# Side-chain edits in a minibinder against a toluene tolerance protein

The target was a toluene tolerance protein from Desulfobacterales: MLLGFSAVLAETRPPMQTVKERIDQIITVLNDPQYHAPAKKEAQRDKIWEIASPMFDFMEISRRTVGSNWEKFTEEEKERFTAIFTRFLGNSYIDKMQGEYHNEQIVYVKELVREPQALVQTRLVREGAGMPIDYRMKLEDGEWKIYDILVENGVSIVQNYRVQFQSILQKEPPSHLIKRLEDKLKA

The starting design was a 92-residue minibinder: MSKEDAKDFIDYLIEKFDLDDDYKEFLKSLKDNDEFFSNFDDPDMSLKKFKRFVKFLKFVAKNHGINFDEKSAKKLIKELEKKLKKLEKELQ

Here is the predicted structure of the unmutated complex.
């Protein structure tokens, strides 16, 4: 029978190897002189997005960010919110990478694995201790996916937006939150 | 340190700074967010948790909120950085 073959197929890359492979590719694109000219920055963004987006479970990020209010969303609203929030996050953070990356090194510090969850700890270093960036990951269908990022010694991006969305959803329906995100993208 | 200390700090920020209305409403609703404060009643509440709270307020103010931009919050950000430096010294 195929038990040995199934075990080989079920074995996944460690979470850190998954993160490192993608982040090293992103760094290569950030340093690539073909994107040096300002007119090429949109193409650079698209390439970075292509490399980065498979690392993430955006529906899970969206569910965790909305929190208990997720039950108030229709299925259509869940899809719309996930799509717009994904664009909002991508635009916000890729713009920061393009503007702020100045040949920092990524140090891959360690991973802490307790299946189906893991924490991958990194540091973005230029001249000193550096800035910690940690990835919370979950194993889904044989792949490790990111569902949260911790910056600045433990500030969760998911919690940052969850607190803000809870504030809005106390007074406004899901459609109004989606509209606010759409408007923020246009600004 | 306790959740009352964190709420008092929020009140201090609202009173000291002329914040725009959207950020004031966010801070006021944060004080009432039971989920956010659920871990502040832990008897092991430490300066580390309060430092994380202040880091969170700074993170939102630095253009990571959907409600306002960083230019309007320059003085607030400086005050939060000052507070973080004091907390770092106390943790050493």
């Amino acid at each position: 029978m195929l038990l040995g073959f199934s075990a080989v197929l079920a074995e996944t890359r460690p979470p850190m190897q998954t993160v490192k492979e993608r982040i090293d590719q992103i760094i290569t694109v950030l340093n690539d002189p073909q994107y040096h000219a300002p007119a090429k920055k949109e193409a650079q963004r698209d390439k970075i997005w292509e490399i980065a987006s498979p690392m993430f479970d955006f529906m899970e990020i969206s569910r965790r960010t909305v929190g208990s209010n997720w039950e108030k969303f229709t299925e259509e609203e869940k899809e719309r919110f996930t799509a717009i929030f994904t664009r909002f996050l991508g635009n916000s953070y890729i713009d920061k990478m393009q503007g702020e990356y100045h040949n920092e090194q990524i140090v891959y510090v360690k991973e802490l694995v307790r299946e189906p969850q893991a924490l991958v700890q990194t540091r973005l270093v230029r001249e000193g201790a550096g800035m910690p960036i940690d990835y919370r990951m979950k194993l889904e269908d044989g792949e490790w996916k990111i569902y949260d990022i911790l910056v600045e010694n433990g500030v969760s991006i998911v919690q940052n937006y969850r607190v803000q969305f809870q504030s809005i959803l106390q007074k406004e329906p899901p459609s109004h939150l989606i509209k606010r995100l759409e408007d923020k993208l246009k600004a | 340190m306790s959740k009352e200390d964190a709420k008092d700090f929020i009140d201090y920020l609202i009173e000291k700074f002329d914040l725009d209305d959207d950020y004031k409403e966010f801070l006021k609703s944060l004080k009432d967010n039971d989920e956010f404060f659920s871990n502040f009643d832990d008897p092991d509440m430490s300066l580390k948790k309060f430092k994380r709270f202040v880091k969170f307020l700074k993170f939102v103010a630095k253009n990571h909120g959907i409600n306002f931009d960083e230019k309007s919050a320059k003085k607030l950000i400086k005050e939060l950085e000052k507070k973080l430096k004091k907390l770092e010294k106390e943790l050493q």

The site centred on the target's helical stretch from Ile157 to Lys171, which displays nonpolar Val163, Phe165 and Ile168 among the amides of Asn160, Gln164 and Gln166. Around it lay a strand and loop at Val151–Ser156 and helical residues including Phe88, Tyr93, Lys96, Arg180 and Lys184. The binder approached with helices 2, 3 and 4 and adjoining loops.

All structures and outcomes here were computed rather than measured, with the effect of each change inferred from how a predictive model rated the interface. Each mutant was compared with its parent, the best design up to that point. Edited residues always belong to the binder.

## Ile66→Phe

Ile66→Phe, in the loop after helix 4, ranked higher than the starting design. Isoleucine had rested against target Phe88, Tyr161, Phe165, Ile168 and Leu181. Phenylalanine gave up Tyr161 but reached Leu177 and Arg180, and its backbone added a hydrogen bond to Lys184, while binder His64 left Lys96. The broader ring probably suited this largely hydrophobic patch, and the edit was retained.

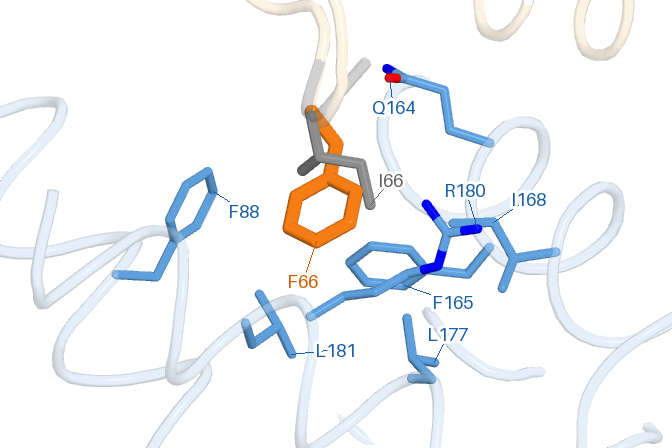
Ile66→Phe near target Phe88, Phe165, Ile168 and Leu181, with the old side chain gray, the new one orange and target residues blue. In every panel, a dashed line is a polar contact in that particular model; a bond that most other predictions lack is treated as absent in the text.

## Asp22→Glu

With Asp22→Glu in helix 2, the design ranked lower. Aspartate had only grazed target Arg180, whereas the longer glutamate formed a salt bridge with it. That apparent gain does not explain the outcome, and Asp22 stayed.

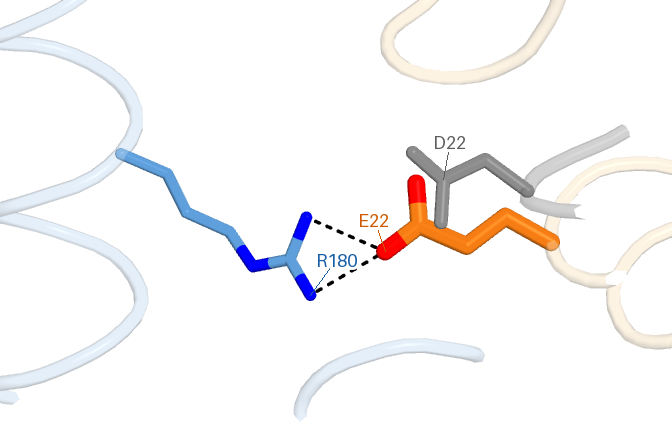
Asp22→Glu beside target Arg180.

## Phe36→Tyr

Phe36→Tyr, in helix 3, gave a far poorer predicted binder and was dropped. Phenylalanine had lightly touched target Gln159 and Val163. The mutant could not be placed reliably on the target, so no contacts were available to show why an added hydroxyl mattered in this parent.

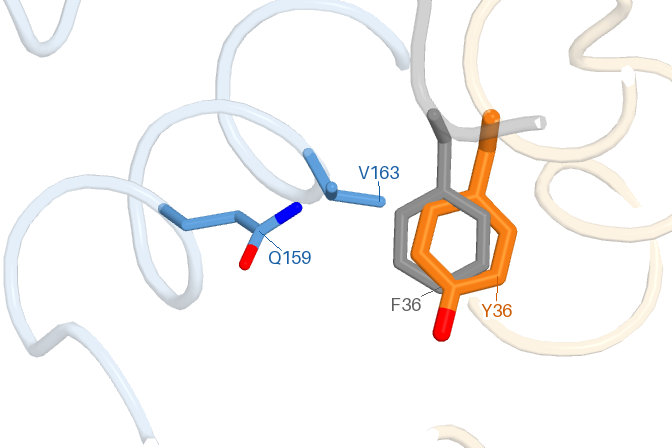
Phe36→Tyr with target Gln159 and Val163.

## Lys55→Leu

The helix 4 edit Lys55→Leu ranked better. Lysine had brushed target Glu152 and Asn153, and leucine made no consistent contact, although binder Arg52 gained a hydrogen bond to the backbone of target Gly154. The benefit may have been indirect, since leucine favors helices and could have steadied this segment. This mutant became the parent.

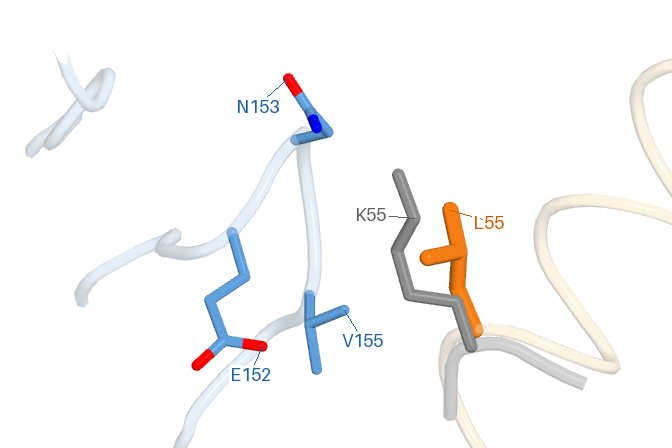
Lys55→Leu near target Glu152, Asn153 and Val155.

## Phe36→Tyr, Asn39→Gln and Gly65→Ile

Together, Phe36→Tyr, Asn39→Gln and Gly65→Ile were predicted to bind far more tightly. Loop residue Gly65 had lacked a lasting contact, but isoleucine packed against target Phe165 and Ile168 and hydrogen-bonded through its backbone to Gln164. In helix 3, Tyr36 added Val163 to the Gln159 contact of phenylalanine, and Gln39 just reached Gln159. Binder Asp22 also gained a salt bridge to Arg180.

Covering more hydrophobic surface is a plausible explanation, but no edit can take sole credit. Tyr36, so costly earlier, was accommodated in this setting. All three edits were carried forward.

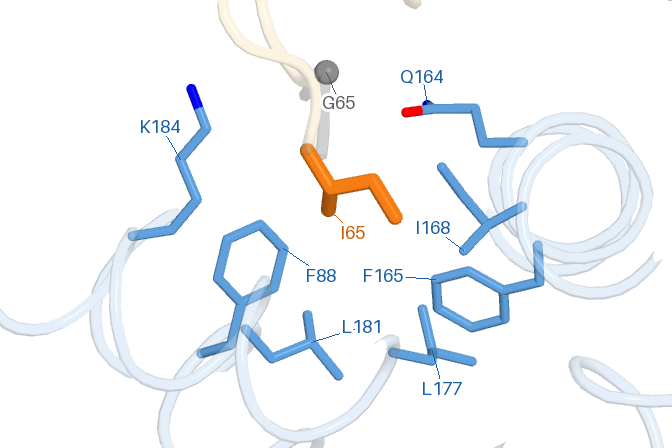
Gly65→Ile near target Gln164, Phe165 and Ile168, with the old binder superimposed on the new pose.

## Asn33→Leu

Asn33→Leu, in the loop between helices 2 and 3, ranked far worse. Asparagine had hydrogen-bonded to target Gln166, whereas leucine leaned on Val163. Neither this nor extra packing by binder Ile65 compensated, suggesting that the position needed a polar group. Asn33 was kept.

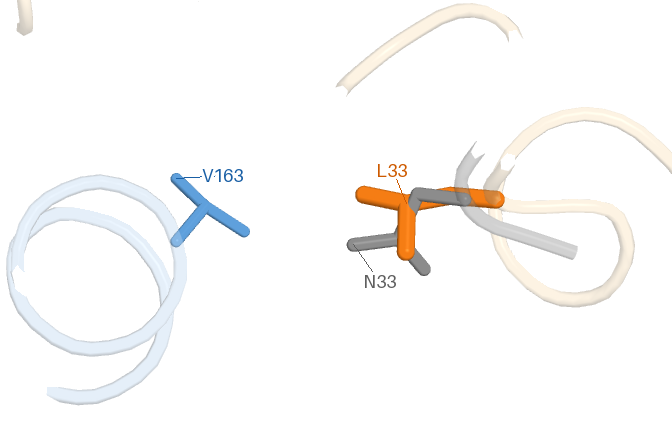
Asn33→Leu beside target Val163, with the old binder overlaid on the new pose.

## Tyr36→Leu, Phe59→Lys and Val60→Glu

The mutant combining Tyr36→Leu, Phe59→Lys and Val60→Glu ranked far lower and was discarded. In helix 4, Phe59 had lain against target Tyr93, Val151, Val155, Ile157, Asn160 and Tyr161. Lysine lost this packing and brought a positive charge close to target Lys96. Leu36 lost Val163 and scarcely reached Gln159. Glu60 did form hydrogen bonds to Asn160 and Gln164, where valine had simply touched Gln164. Lost packing and charge repulsion may have outweighed those bonds.

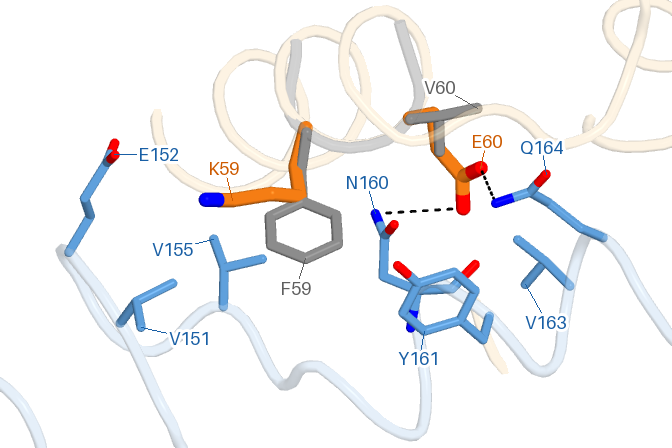
Phe59→Lys and Val60→Glu near target Val151, Val155, Asn160, Tyr161 and Gln164.

## Phe26→Lys

Phe26→Lys produced a much poorer predicted binder. The ring had extended from helix 2 onto target Val163 and Gln164, and the lysine mutant had no dependable pose. A flexible, charged chain was presumably a poor substitute for a flat nonpolar surface there, so Phe26 remained.

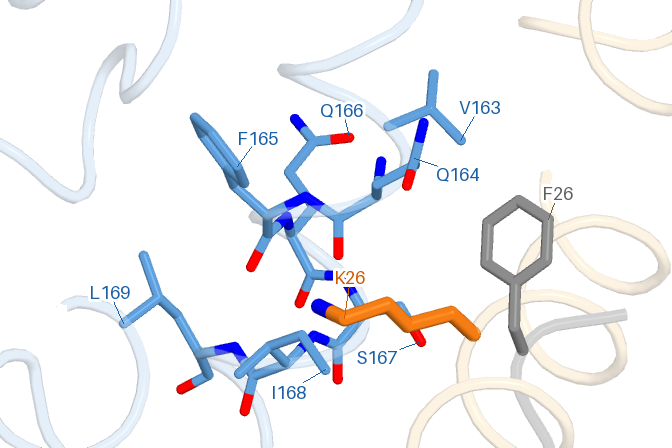
Phe26→Lys near target Val163, Gln164 and Ser167, with the mutant laid onto the parent's pose.

## Asp22→Phe

After Asp22→Phe, the design ranked far lower. The parent's salt bridge to target Arg180 vanished, and the ring found no stable partner. Binder Asn63 also lost its backbone hydrogen bond to Gln164. Because glutamate had fared worse even with a salt bridge, aspartate's short length may have mattered as well as its charge. The parent was unchanged.

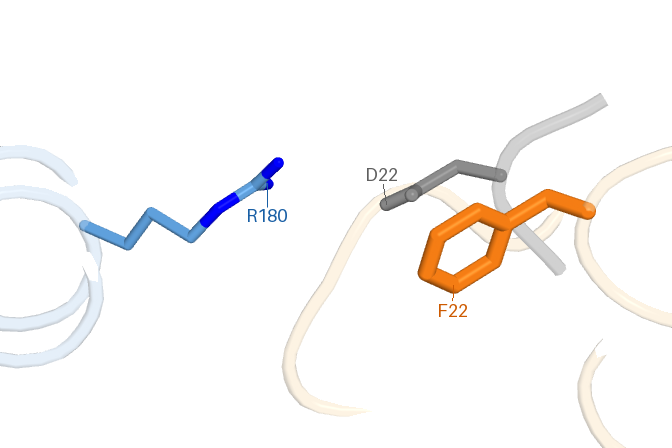
Asp22→Phe with target Arg180.

## Asn33→Met, Phe59→His and Asn63→Thr

Asn33→Met, Phe59→His and Asn63→Thr jointly ranked much worse and were not kept. Met33 exchanged the hydrogen bond to target Gln166 for packing on Val163, Gln166 and Ser167, and nearby binder Glu35 lost its links to Arg162 and Gln166. His59 retained only Val155 from phenylalanine's contacts. Loop residue Asn63 had hydrogen-bonded to Lys96 and, through its backbone, to Tyr161 and Gln164, while threonine merely rested on Tyr161. Any of these losses could have contributed.

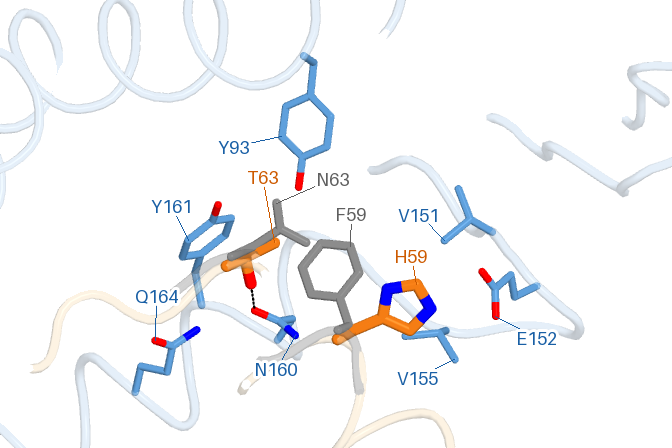
Phe59→His and Asn63→Thr near target Tyr93, Val155, Tyr161 and Gln164.

## Arg52→Thr and Phe66→Ser

The pair Arg52→Thr and Phe66→Ser was predicted to bind far more weakly. From helix 4, Arg52 had hydrogen-bonded to the backbone of target Asn153, but the shorter threonine only skimmed that region. Ser66 lost the ring's packing on Gln164 and Ile168, along with the backbone bond to Lys184. Both replacements probably lacked the necessary reach, and neither was adopted.

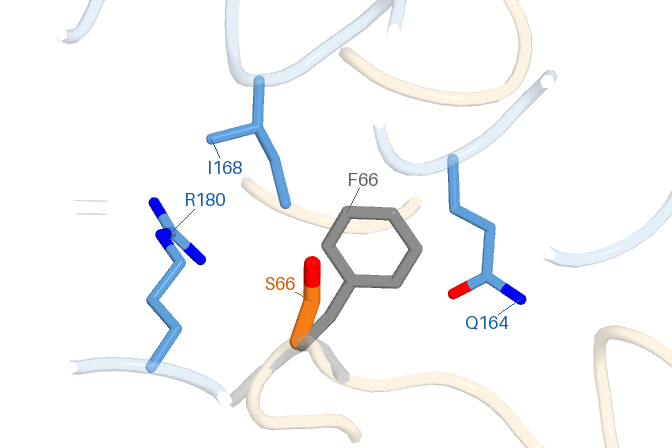
Phe66→Ser near target Gln164, Ile168 and Arg180.

## His64→Pro

His64→Pro ranked lower, leaving the parent in place. Histidine had hydrogen-bonded to target Lys184, which proline bonded through its backbone instead. Binder Asn63 lost its backbone bond to Gln164, and Phe59 withdrew from Val151 and Val155. Proline restricts backbone geometry and may have reshaped the loop at its neighbors' expense.

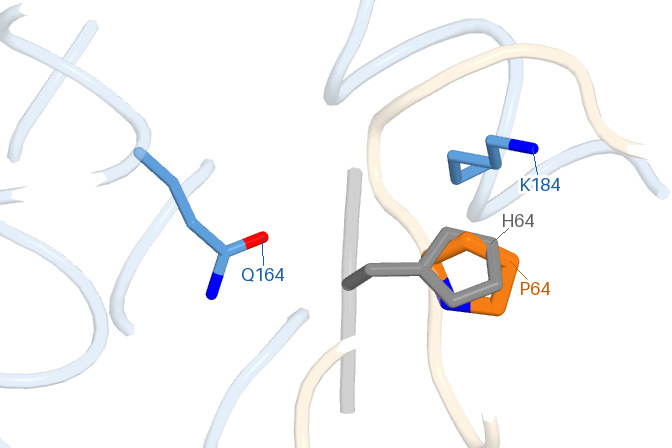
His64→Pro with target Gln164 and Lys184.

## Asn33→Asp and Phe59→Leu

Asn33→Asp with Phe59→Leu ranked about level with the parent. Asp33 traded the hydrogen bond to target Gln166 for a salt bridge to Arg162, so it still had a polar partner. Leu59 covered less than phenylalanine but held Val155, Ile157 and Asn160. Either both edits were tolerated or their effects offset each other, and the parent was retained.

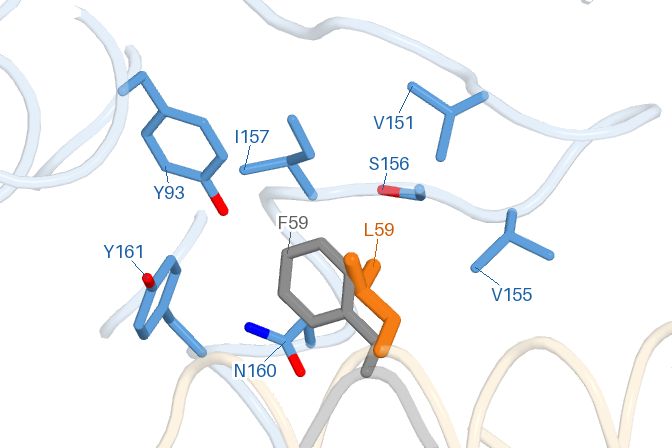
Phe59→Leu near target Val155, Ile157 and Asn160.

## Lys3→Arg and Phe66→Ile

A far poorer predicted binder resulted from Lys3→Arg and Phe66→Ile. Position 3, in helix 1, had no regular target contact with either side chain. Ile66 kept target Ile168 but lost Gln164 and the backbone bond to Lys184, while binder Tyr36 and Phe59 also shed contacts. Given the first mutant's result, removing the ring was the likelier cause. Both edits were set aside.

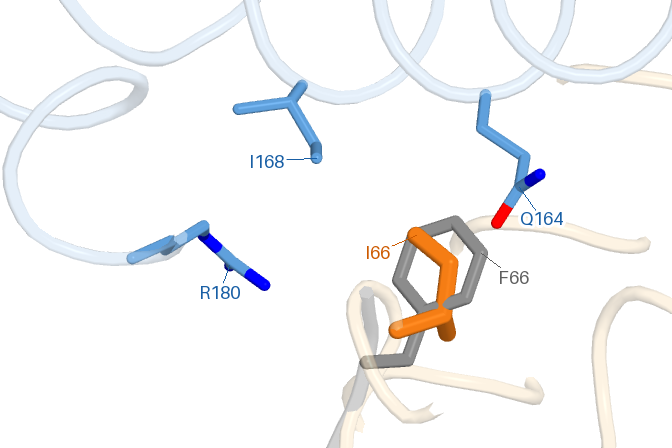
Phe66→Ile beside target Gln164, Ile168 and Arg180.

## Phe59→Leu and Val60→Ser

Phe59→Leu paired with Val60→Ser ranked higher and became the parent. Leucine reduced phenylalanine's broad footprint to target Ile157 and Asn160. Serine replaced valine's packing on Gln164 with a hydrogen bond to Asn160, and binder Lys48 and Leu55 gained contacts with Asn153. The smaller pair may have let helix 4 settle more favorably, although neither edit was tested alone.

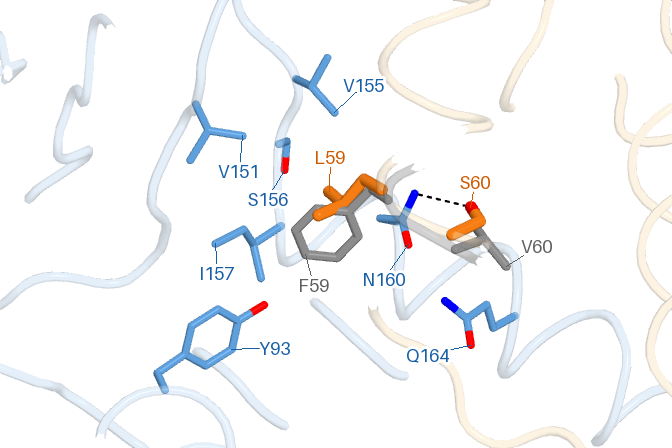
Phe59→Leu and Val60→Ser near target Ile157, Asn160 and Gln164.

## Glu35→Leu and Gln39→Arg

In helix 3, Glu35→Leu and Gln39→Arg together ranked worse and were dropped. Glutamate had formed a salt bridge with target Arg162 and a hydrogen bond with Gln166, whereas leucine only grazed Gln166. Arg39 turned a faint contact with Gln159 into a hydrogen bond, but binder Lys48 and Leu55 lost Asn153. Removing an acid and adding a base probably suited the surroundings of Arg162 poorly.

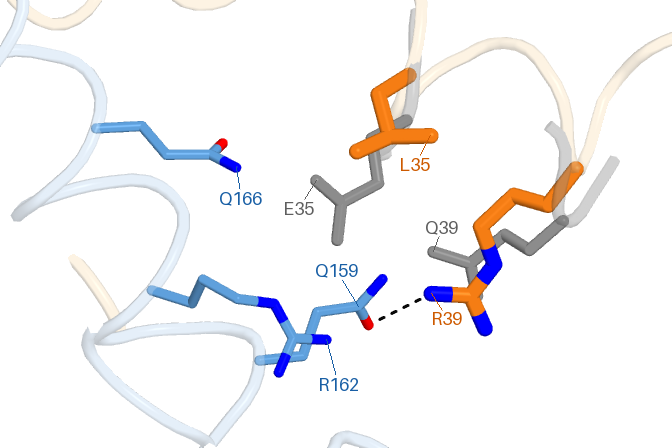
Glu35→Leu and Gln39→Arg with target Gln159, Arg162 and Gln166.

## The final design

The best design carried Phe36→Tyr, Asn39→Gln, Lys55→Leu, Phe59→Leu, Val60→Ser, Gly65→Ile and Ile66→Phe. It ranked far higher than the start, and its interface was predicted with confidence.

Its sequence was: MSKEDAKDFIDYLIEKFDLDDDYKEFLKSLKDNDEYFSQFDDPDMSLKKFKRFVLFLKLSAKNHIFNFDEKSAKKLIKELEKKLKKLEKELQ

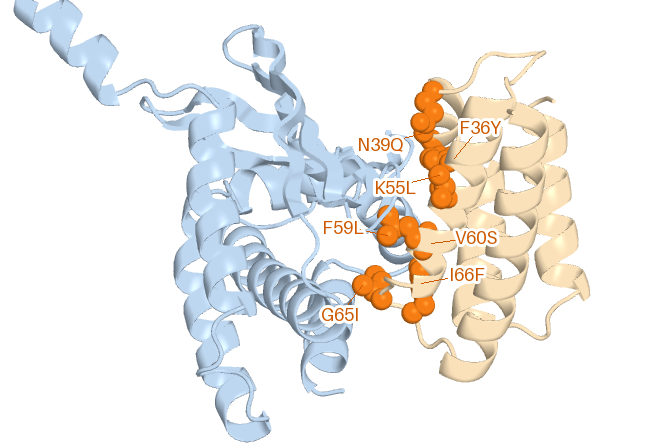
The final complex, with the target pale blue, the binder pale orange and side chains that differ from the start as orange spheres.

## What the target wants from a binder

The predictions favored large nonpolar side chains on the binder's loop, with Ile65 against target Phe88 and Phe165 and Phe66 against Gln164 and Ile168. Target Val163 was covered by binder Phe26, Tyr36 and Phe56, although tyrosine's success depended on its context. In helix 4, the preferred design had leucine at 55, leucine at 59 against target Ile157, and a small hydrogen-bonding serine at 60 facing Asn160.

Around this packing, the predictions favored keeping polar pairs: binder Asp22 with target Arg180, Asn33 with Gln166, Glu35 with Arg162, Arg52 with the Asn153 backbone, and Asn63 with Lys96.

As single edits, they disfavored lysine at 26, glutamate or phenylalanine at 22, leucine at 33 and proline at 64. Evidence from combined edits also argued against lysine or histidine at 59, smaller residues at 66, and nonpolar replacements at 33 or 35. A new salt bridge or hydrogen bond did not by itself ensure a better predicted binder.